User: A lone histidine sits among the arginines of a site on the putative RNA-binding Zn-ribbon protein involved in translation (DUF1610 family) from Thermomonosporaceae. How does this 85-residue minibinder meet it?

Target: MQKQATTTRCASCGRPLRAASSVAAGRGPKCRAKVARQAREAARTRYAHKPQLVAKAEELLEAGGIVLVRGRVCRTVGSRGDQYLSHPDACNCRAGLRTRPYLCHHRIAADIYTAALGLAA

Starting binder: MLQKLLKSSSFSSPFKALVSVFYKAVRSKFKDERSFLKEIIKAQKEAQKSGDPLATAFMAFLMEVFLSSDDSKESFFSRVKKVLE

Co-folded model of the target and the binder:
Amino acid sequence: MQKQATTTRCASCGRPLRAASSVAAGRGPKCRAKVARQAREAARTRYAHKPQLVAKAEELLEAGGIVLVRGRVCRTVGSRGDQYLSHPDACNCRAGLRTRPYLCHHRIAADIYTAALGLAA
Amino acid sequence: MLQKLLKSSSFSSPFKALVSVFYKAVRSKFKDERSFLKEIIKAQKEAQKSGDPLATAFMAFLMEVFLSSDDSKESFFSRVKKVLE
């Protein structure tokens, strides 16, 4: 019972986490950076057929226009400041609300962002 | 109380769909957050087609609640209940 409550370990390497920011993130800073790098590389491969959308997604990530909400659903900010709910598979932006939805950079950003947090299936 | 709201003829189908999505989320009846988002998108499309201002306002409120990291979904139900009484 006590051991469940008192020790948080890095999800990547298993070392005990002491800093509050590392405990909250579930990983130490080096492992977080590694996971984030891997997530961006995987997204560039996965979406290689849409390089302009990947570039826009990375731009959104760098601008801080994405925040985790719950699970892999994120809040994303559009170019006019509108806010959307975005998941790797769906988004309620204009592209996602079409009768035939198409891939938007918000979905790619959610894919990268949540994978960098270790939330990818 | 929610059942009474969903059965009322005073409220549009898109509004009721959004209330139903929120109710399911509060009761953890969705498989995952992806399924929840897809239901929101479906209801949002219908709300936009209808032009119903109550459905539009509820969608905005639902977005605000969902964007919060707080699990006070019960407060959302309480507020909706008060408006509709």

Advisor: The structures and outcomes here are all computed, with no affinity measurement behind them. The binder's helix 3 runs along the site: E33 lies against target R70 and G71, while R34 touches that histidine, H87, and forms a salt bridge with target D89. Binder L37 and I41 cover a patch around target L85 and A90, and binder Q44 and K45 reach target L97. From helix 4, M63, F66 and L67 gather around target L85.

User: What does the binder mutant I40->K/I41->A do?

Advisor: In helix 3, I40 has no lasting target contact, while I41 rests on target A90, C91 and N92. Predicted affinity falls sharply, and the model finds no reliable pose. Lost hydrophobic cover at 41 could be responsible, as could a new charge at 40.

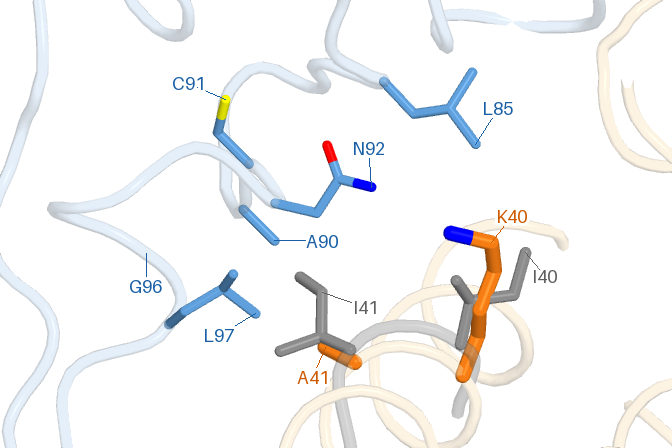
I40->K/I41->A laid onto the earlier pose, with old side chains gray, new ones orange, and target residues including A90, C91 and N92 blue. Only one of the repeated predictions is pictured each time, with dashes for its possible hydrogen bonds; some don't hold up in repeat predictions, and the text doesn't count them.

User: And S8->T/Q48->A/D71->L/K73->L?

Advisor: Binder Q48 grazes target L97, and the binder's loop residue D71 grazes target R70. S8 in helix 1 and K73 in helix 5 have no regular partner. This mutant is far less likely to bind, by the model, and cannot be placed with confidence. Such faint contacts don't explain the loss.

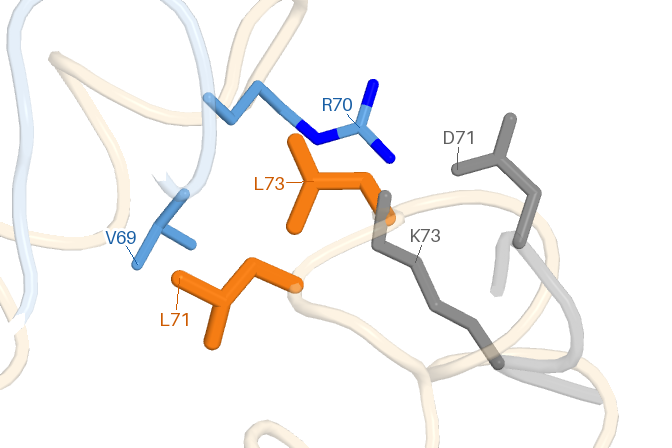
D71->L/K73->L laid onto the earlier pose, near target V69 and R70.

User: What about R34->D alone?

Advisor: Binder R34 leans on target H87 and pairs with target D89. The swap is strongly disfavored by the calculation, leaving no dependable pose. In this design, the salt bridge may be an anchor that the other contacts cannot do without.

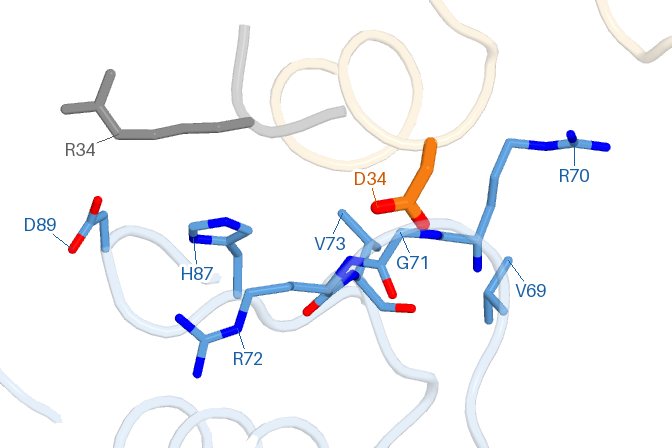
R34->D laid onto the earlier pose, near target R72, H87 and D89.

User: How does E33->D/K45->R/L67->A fare?

Advisor: Binder E33 touches target R70 and G71, binder K45 meets target L97 and the R98 backbone, and binder L67 lies against target R75 and L85. Predicted affinity rises, making this the running best.

Binder D33 now forms a salt bridge with target R70. Binder R45 hydrogen-bonds to the target backbone at G96 and R98, and binder A67 still touches target L85. Binder E64 also gains a salt bridge with target R75, perhaps given room by the smaller alanine, and binder F66 reaches target R70. The added polar contacts probably help, though no single swap can take the credit.

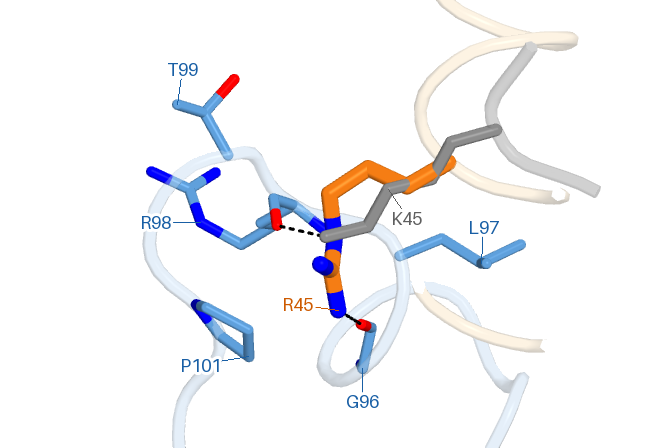
K45->R beside target G96, L97 and R98.

User: From there, what does R45->E do?

Advisor: Binder R45 holds the target backbone at G96 and R98 and touches L97. The mutant is a much poorer predicted binder, with no trustworthy pose. Glutamate cannot donate hydrogen bonds to backbone carbonyls, and their oxygens probably repel its charge.

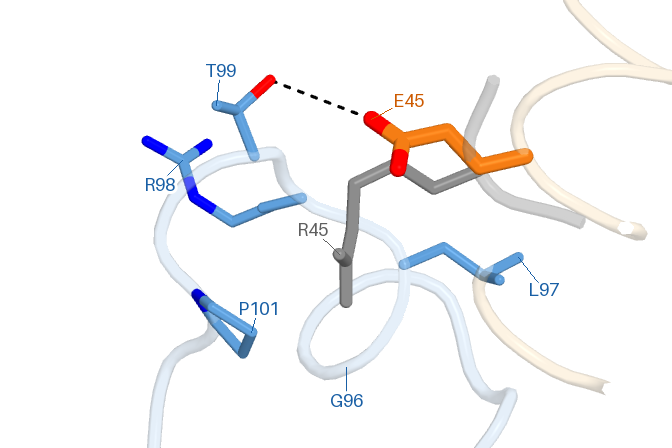
R45->E beside target G96, L97 and R98.

User: What happens with R34->D on the running best?

Advisor: Binder R34 still touches target H87 and pairs with D89. Here the swap is predicted to be helpful, and it is carried forward. The pose shifts, and binder D34 hydrogen-bonds to target H87 and the R72 backbone. Binder K38 takes over the salt bridge with target D89, and binder R45 reaches target P101.

The same swap was strongly disfavored in the starting design, so its effect depends on the background. The changes at 33, 45 and 67 may supply enough grip for the binder to settle into a new arrangement.

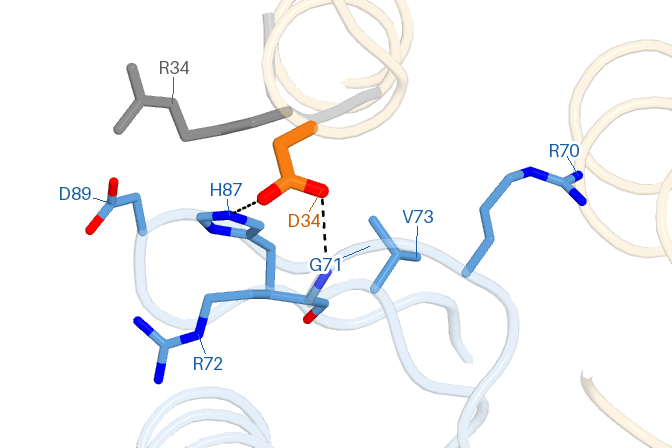
R34->D among target R72, H87 and D89.

User: And D70->K/K73->E?

Advisor: Binder D70, in a loop, only brushes target R70, and binder K73 has no steady partner. Predicted affinity is about level, so the running best stands. Neither new side chain engages the target, which may be why reversing their charges matters little.

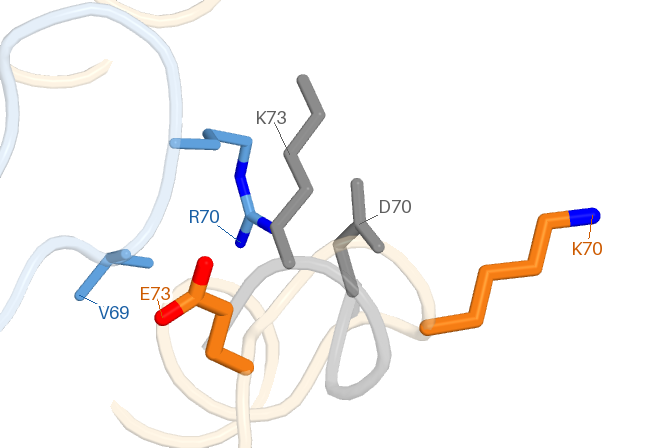
D70->K/K73->E with target V69 and R70.

User: What comes of L37->F/F76->Y?

Advisor: Binder L37 now sits on target V73 and L85, while F76 in helix 5 makes no lasting contact. The pair is favored by the calculation and joins the running best. Binder F37 spans target V73, L85, H87 and A90, while Y76 stays unengaged.

Binder D34 gains contact with target G71 but loses its hydrogen bond to H87, and binder D33 loses its salt bridge. The ring at 37 plausibly fills the patch well enough to outweigh those losses, although that swap is not isolated.

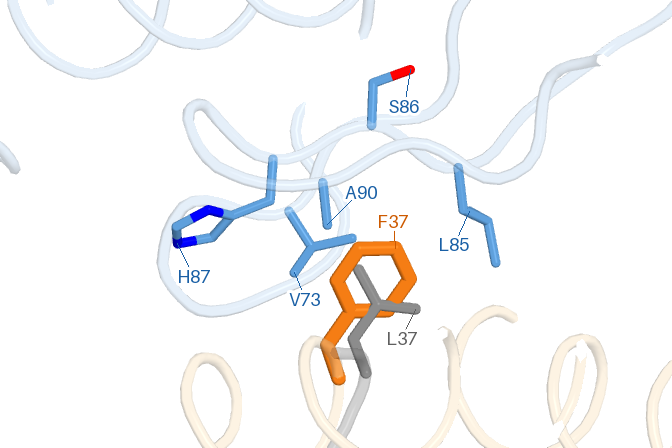
L37->F against target V73, L85, H87 and A90.

User: How about Y23->R/R45->D/L84->A?

Advisor: Y23 in the binder's helix 2 skims target R70, binder R45 grips the target stretch from G96 to P101, and L84 in helix 5 has no partner. Predicted affinity falls steeply. Binder D45 hardly reaches target L97, and neither of the other new residues holds the target. Binder Q44 loses its hydrogen bond to target N92, and contacts with target R72 and C91 also go. The acid at 45 is the likeliest cause, given the glutamate result.

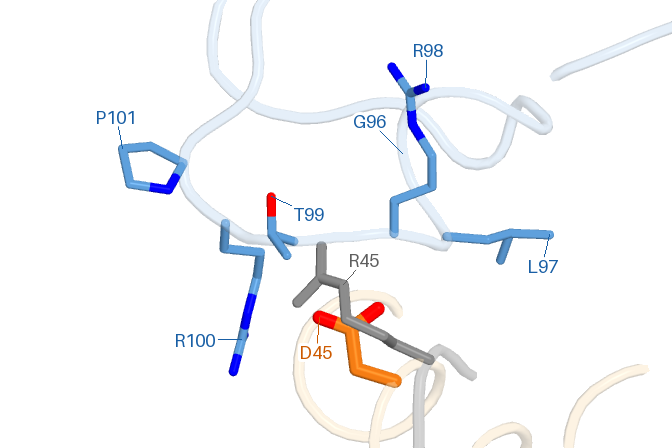
R45->D near target G96, L97, R98 and P101.

User: What does S13->P/K38->I do?

Advisor: S13 in helix 2 has no stable target contact, whereas binder K38 touches target H87 and pairs with D89. This is a poorer predicted binder. Binder I38 still meets target D89 but cannot form the salt bridge, and binder I41 loses target C91. The missing charge pair may explain it, though proline could also disturb helix 2.

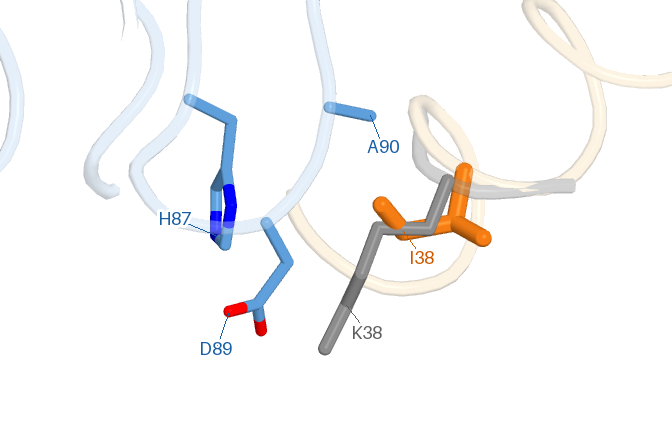
K38->I beside target H87, D89 and A90.

User: And Q3->L/R45->T?

Advisor: Q3 in helix 1 just brushes target Q83, and binder R45 bonds to the target backbone at G96 and R98. The pair is predicted to be harmless, with no gain, and is not kept. Binder T45 rests against target L97 and R98 without those hydrogen bonds, and binder I41 picks up target L97. Arginine therefore seems replaceable, perhaps because close packing compensates.

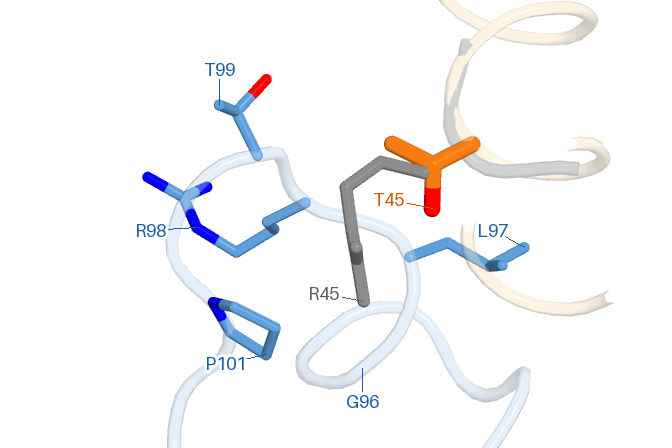
R45->T beside target L97 and R98.

User: What about Q3->A/F37->M?

Advisor: Binder Q3 has only its glancing contact with target Q83, while binder F37 covers target V73, L85, H87 and A90. By the model, the mutant is much less likely to bind. Binder M37 reaches only target V73 and L85, as leucine did, and A3 is unengaged. This suggests that the ring's reach to target H87 and A90 matters.

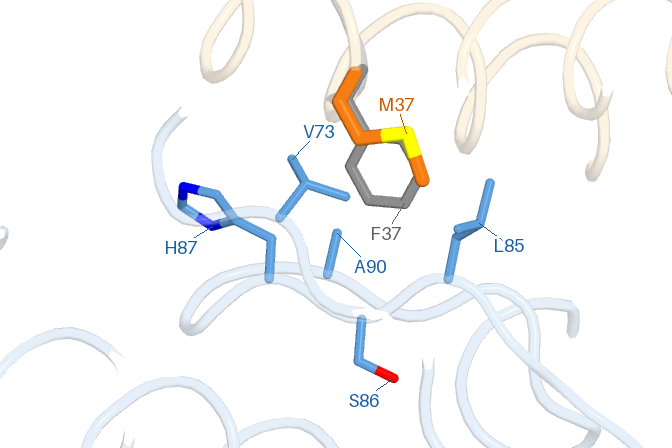
F37->M with target V73, L85, H87 and A90.

User: How does L84->Y compare?

Advisor: Binder L84, near the end of helix 5, makes no sustained target contact. Predicted affinity hardly moves, and the running best stays. Tyrosine finds no partner either, which probably explains the indifference.

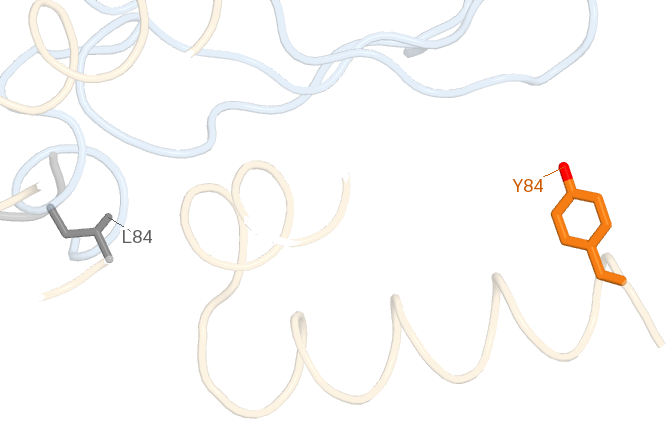
L84->Y with the old binder laid onto the new pose and no target residue close enough to draw.

User: What happens with D33->R/R45->F/R79->Q/L84->H?

Advisor: Binder D33 lies against target R70, binder R45 bonds to the target backbone, and R79 and L84 in helix 5 are unengaged. The set is predicted to be very harmful. Binder F45 touches target L97, R98 and T99 without the hydrogen bonds, and binder R33 puts a positive charge against target R70, though binder D34 regains its bond to target H87. Since threonine is tolerated at 45, the lost bonds seem an incomplete explanation. Repulsion at 33 or the ring's bulk may contribute.

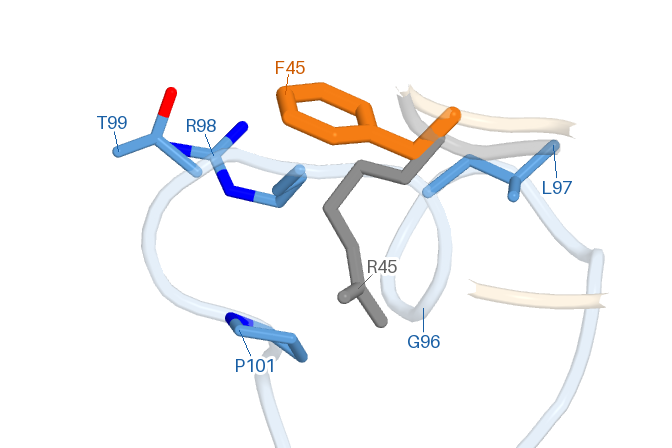
R45->F beside target L97, R98 and T99.

User: And I40->A/I41->V/K49->Q/F61->V?

Advisor: Binder I41 sits on target A90, C91 and N92, and binder K49 grazes target T99. Neither I40 nor F61, in helix 4, holds the target. This mutant is a better predicted binder and becomes the running best.

Binder Q49 hydrogen-bonds to target T99 and the L97 backbone, binder V41 keeps target A90 and C91, and binder D34 recovers its bond to target H87. A40 and V61 remain unengaged. Glutamine's amide plausibly secures this end of helix 3, but the swaps cannot be separated.

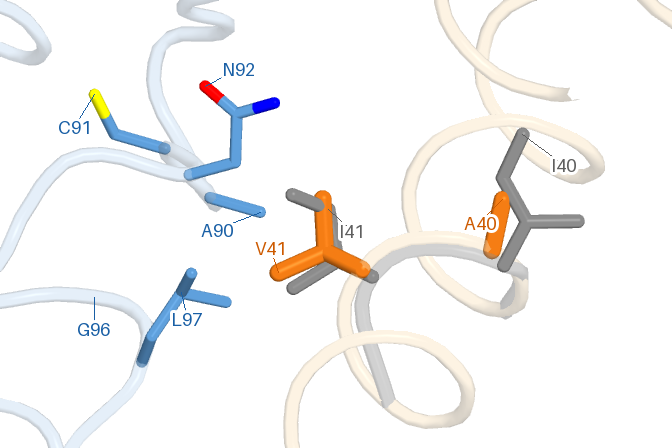
I40->A/I41->V near target A90, C91 and N92.

User: What does K82->R do?

Advisor: K82 in helix 5 has no regular target partner. The swap is predicted to be harmless but no help, and is left behind. Arginine keeps the charge and also finds no partner, so little presumably changes.

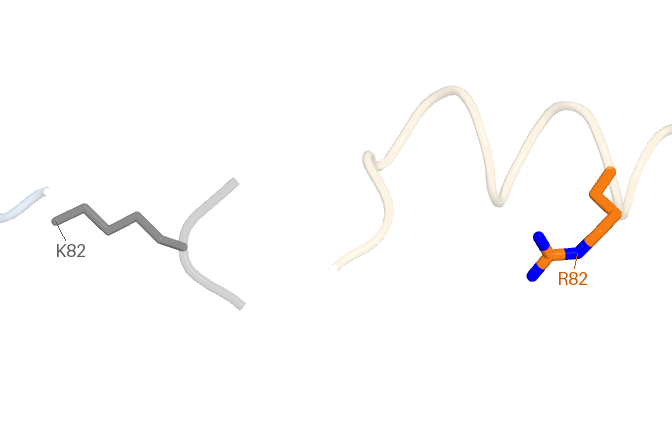
K82->R with the old binder laid onto the new pose and no target residue within drawing range.

User: How about D33->E/F37->Y/K38->N?

Advisor: Binder D33 touches target R70, binder F37 fills the patch around target L85 and H87, and binder K38 pairs with target D89. The calculation heavily disfavors this mutant and gives it no convincing pose. Asparagine cannot keep the salt bridge, and tyrosine may bury a hydroxyl without a partner, but the blame cannot be assigned.

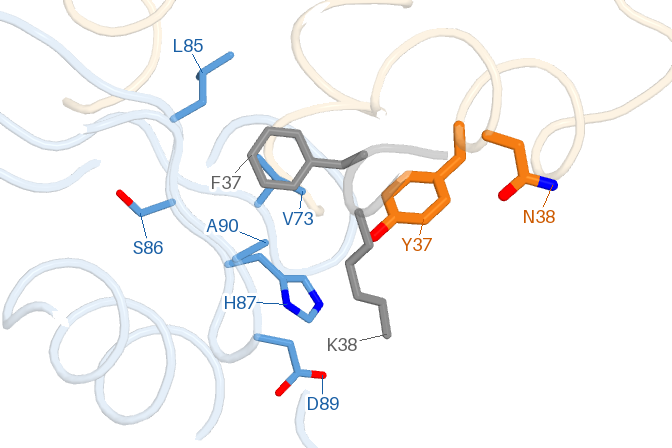
F37->Y/K38->N laid onto the earlier pose, near target L85, H87 and D89.

User: And S78->A/R79->V?

Advisor: Both sit in helix 5 without steady target contacts. Predicted affinity is essentially unchanged, and the running best stays. The new residues are also unengaged. Binder D34 loses its hydrogen bond to target H87, suggesting that this bond is dispensable.

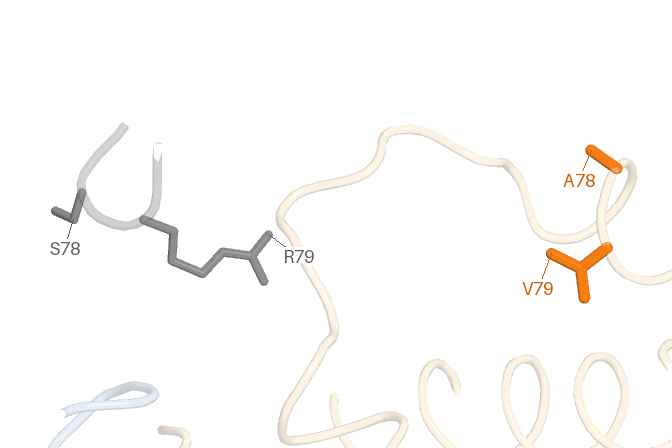
S78->A/R79->V with the old binder laid onto the new pose and no target residue near enough to draw.

User: Which design comes out best overall?

Advisor: It carries E33->D/R34->D/L37->F/I40->A/I41->V/K45->R/K49->Q/F61->V/L67->A/F76->Y. It is a far better predicted binder than the start, with a confidently modelled interface.

Final binder: MLQKLLKSSSFSSPFKALVSVFYKAVRSKFKDDDSFFKEAVKAQREAQQSGDPLATAFMAVLMEVFASSDDSKESYFSRVKKVLE

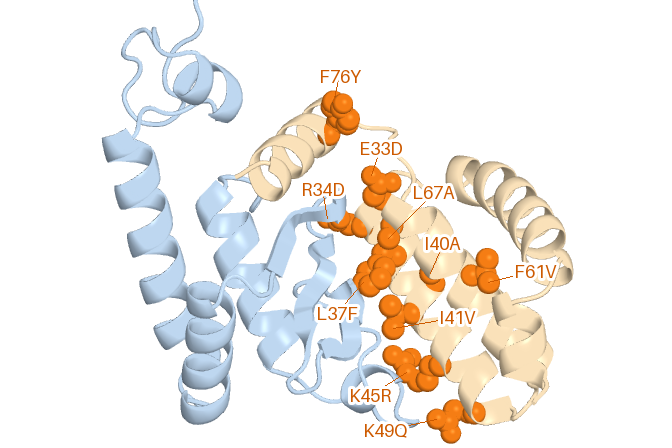
The whole final complex, with the target pale blue, the binder pale orange, and side chains that differ from the start as orange spheres.

User: What does this target want from a binder?

Advisor: The predictions favor a helix with a hydrophobic center and polar contacts on either side. At the center, they favor phenylalanine at binder 37, reaching from target V73 and L85 to H87 and A90, with valine or isoleucine at binder 41.

On one side, they favor aspartate at binder 33 by target R70 and lysine at binder 38 for target D89. Aspartate at binder 34 suits target R72 and H87, but only in a supporting background. On the other side, binder Q44, R45 and Q49 offer hydrogen bonds to target N92, T99 and the nearby backbone, with threonine tolerated at 45. Helix 4 adds M63, F66 and a small A67 over target V73 and L85, and binder E64 pairs with target R75.

The predictions argue most clearly against an acid at binder 45. Mutants with arginine at 33, methionine or tyrosine at 37, an uncharged residue at 38, alanine at 41 or phenylalanine at 45 are also disfavored, though each carries other swaps. Changes confined to helix 5 leave predicted affinity about where it is.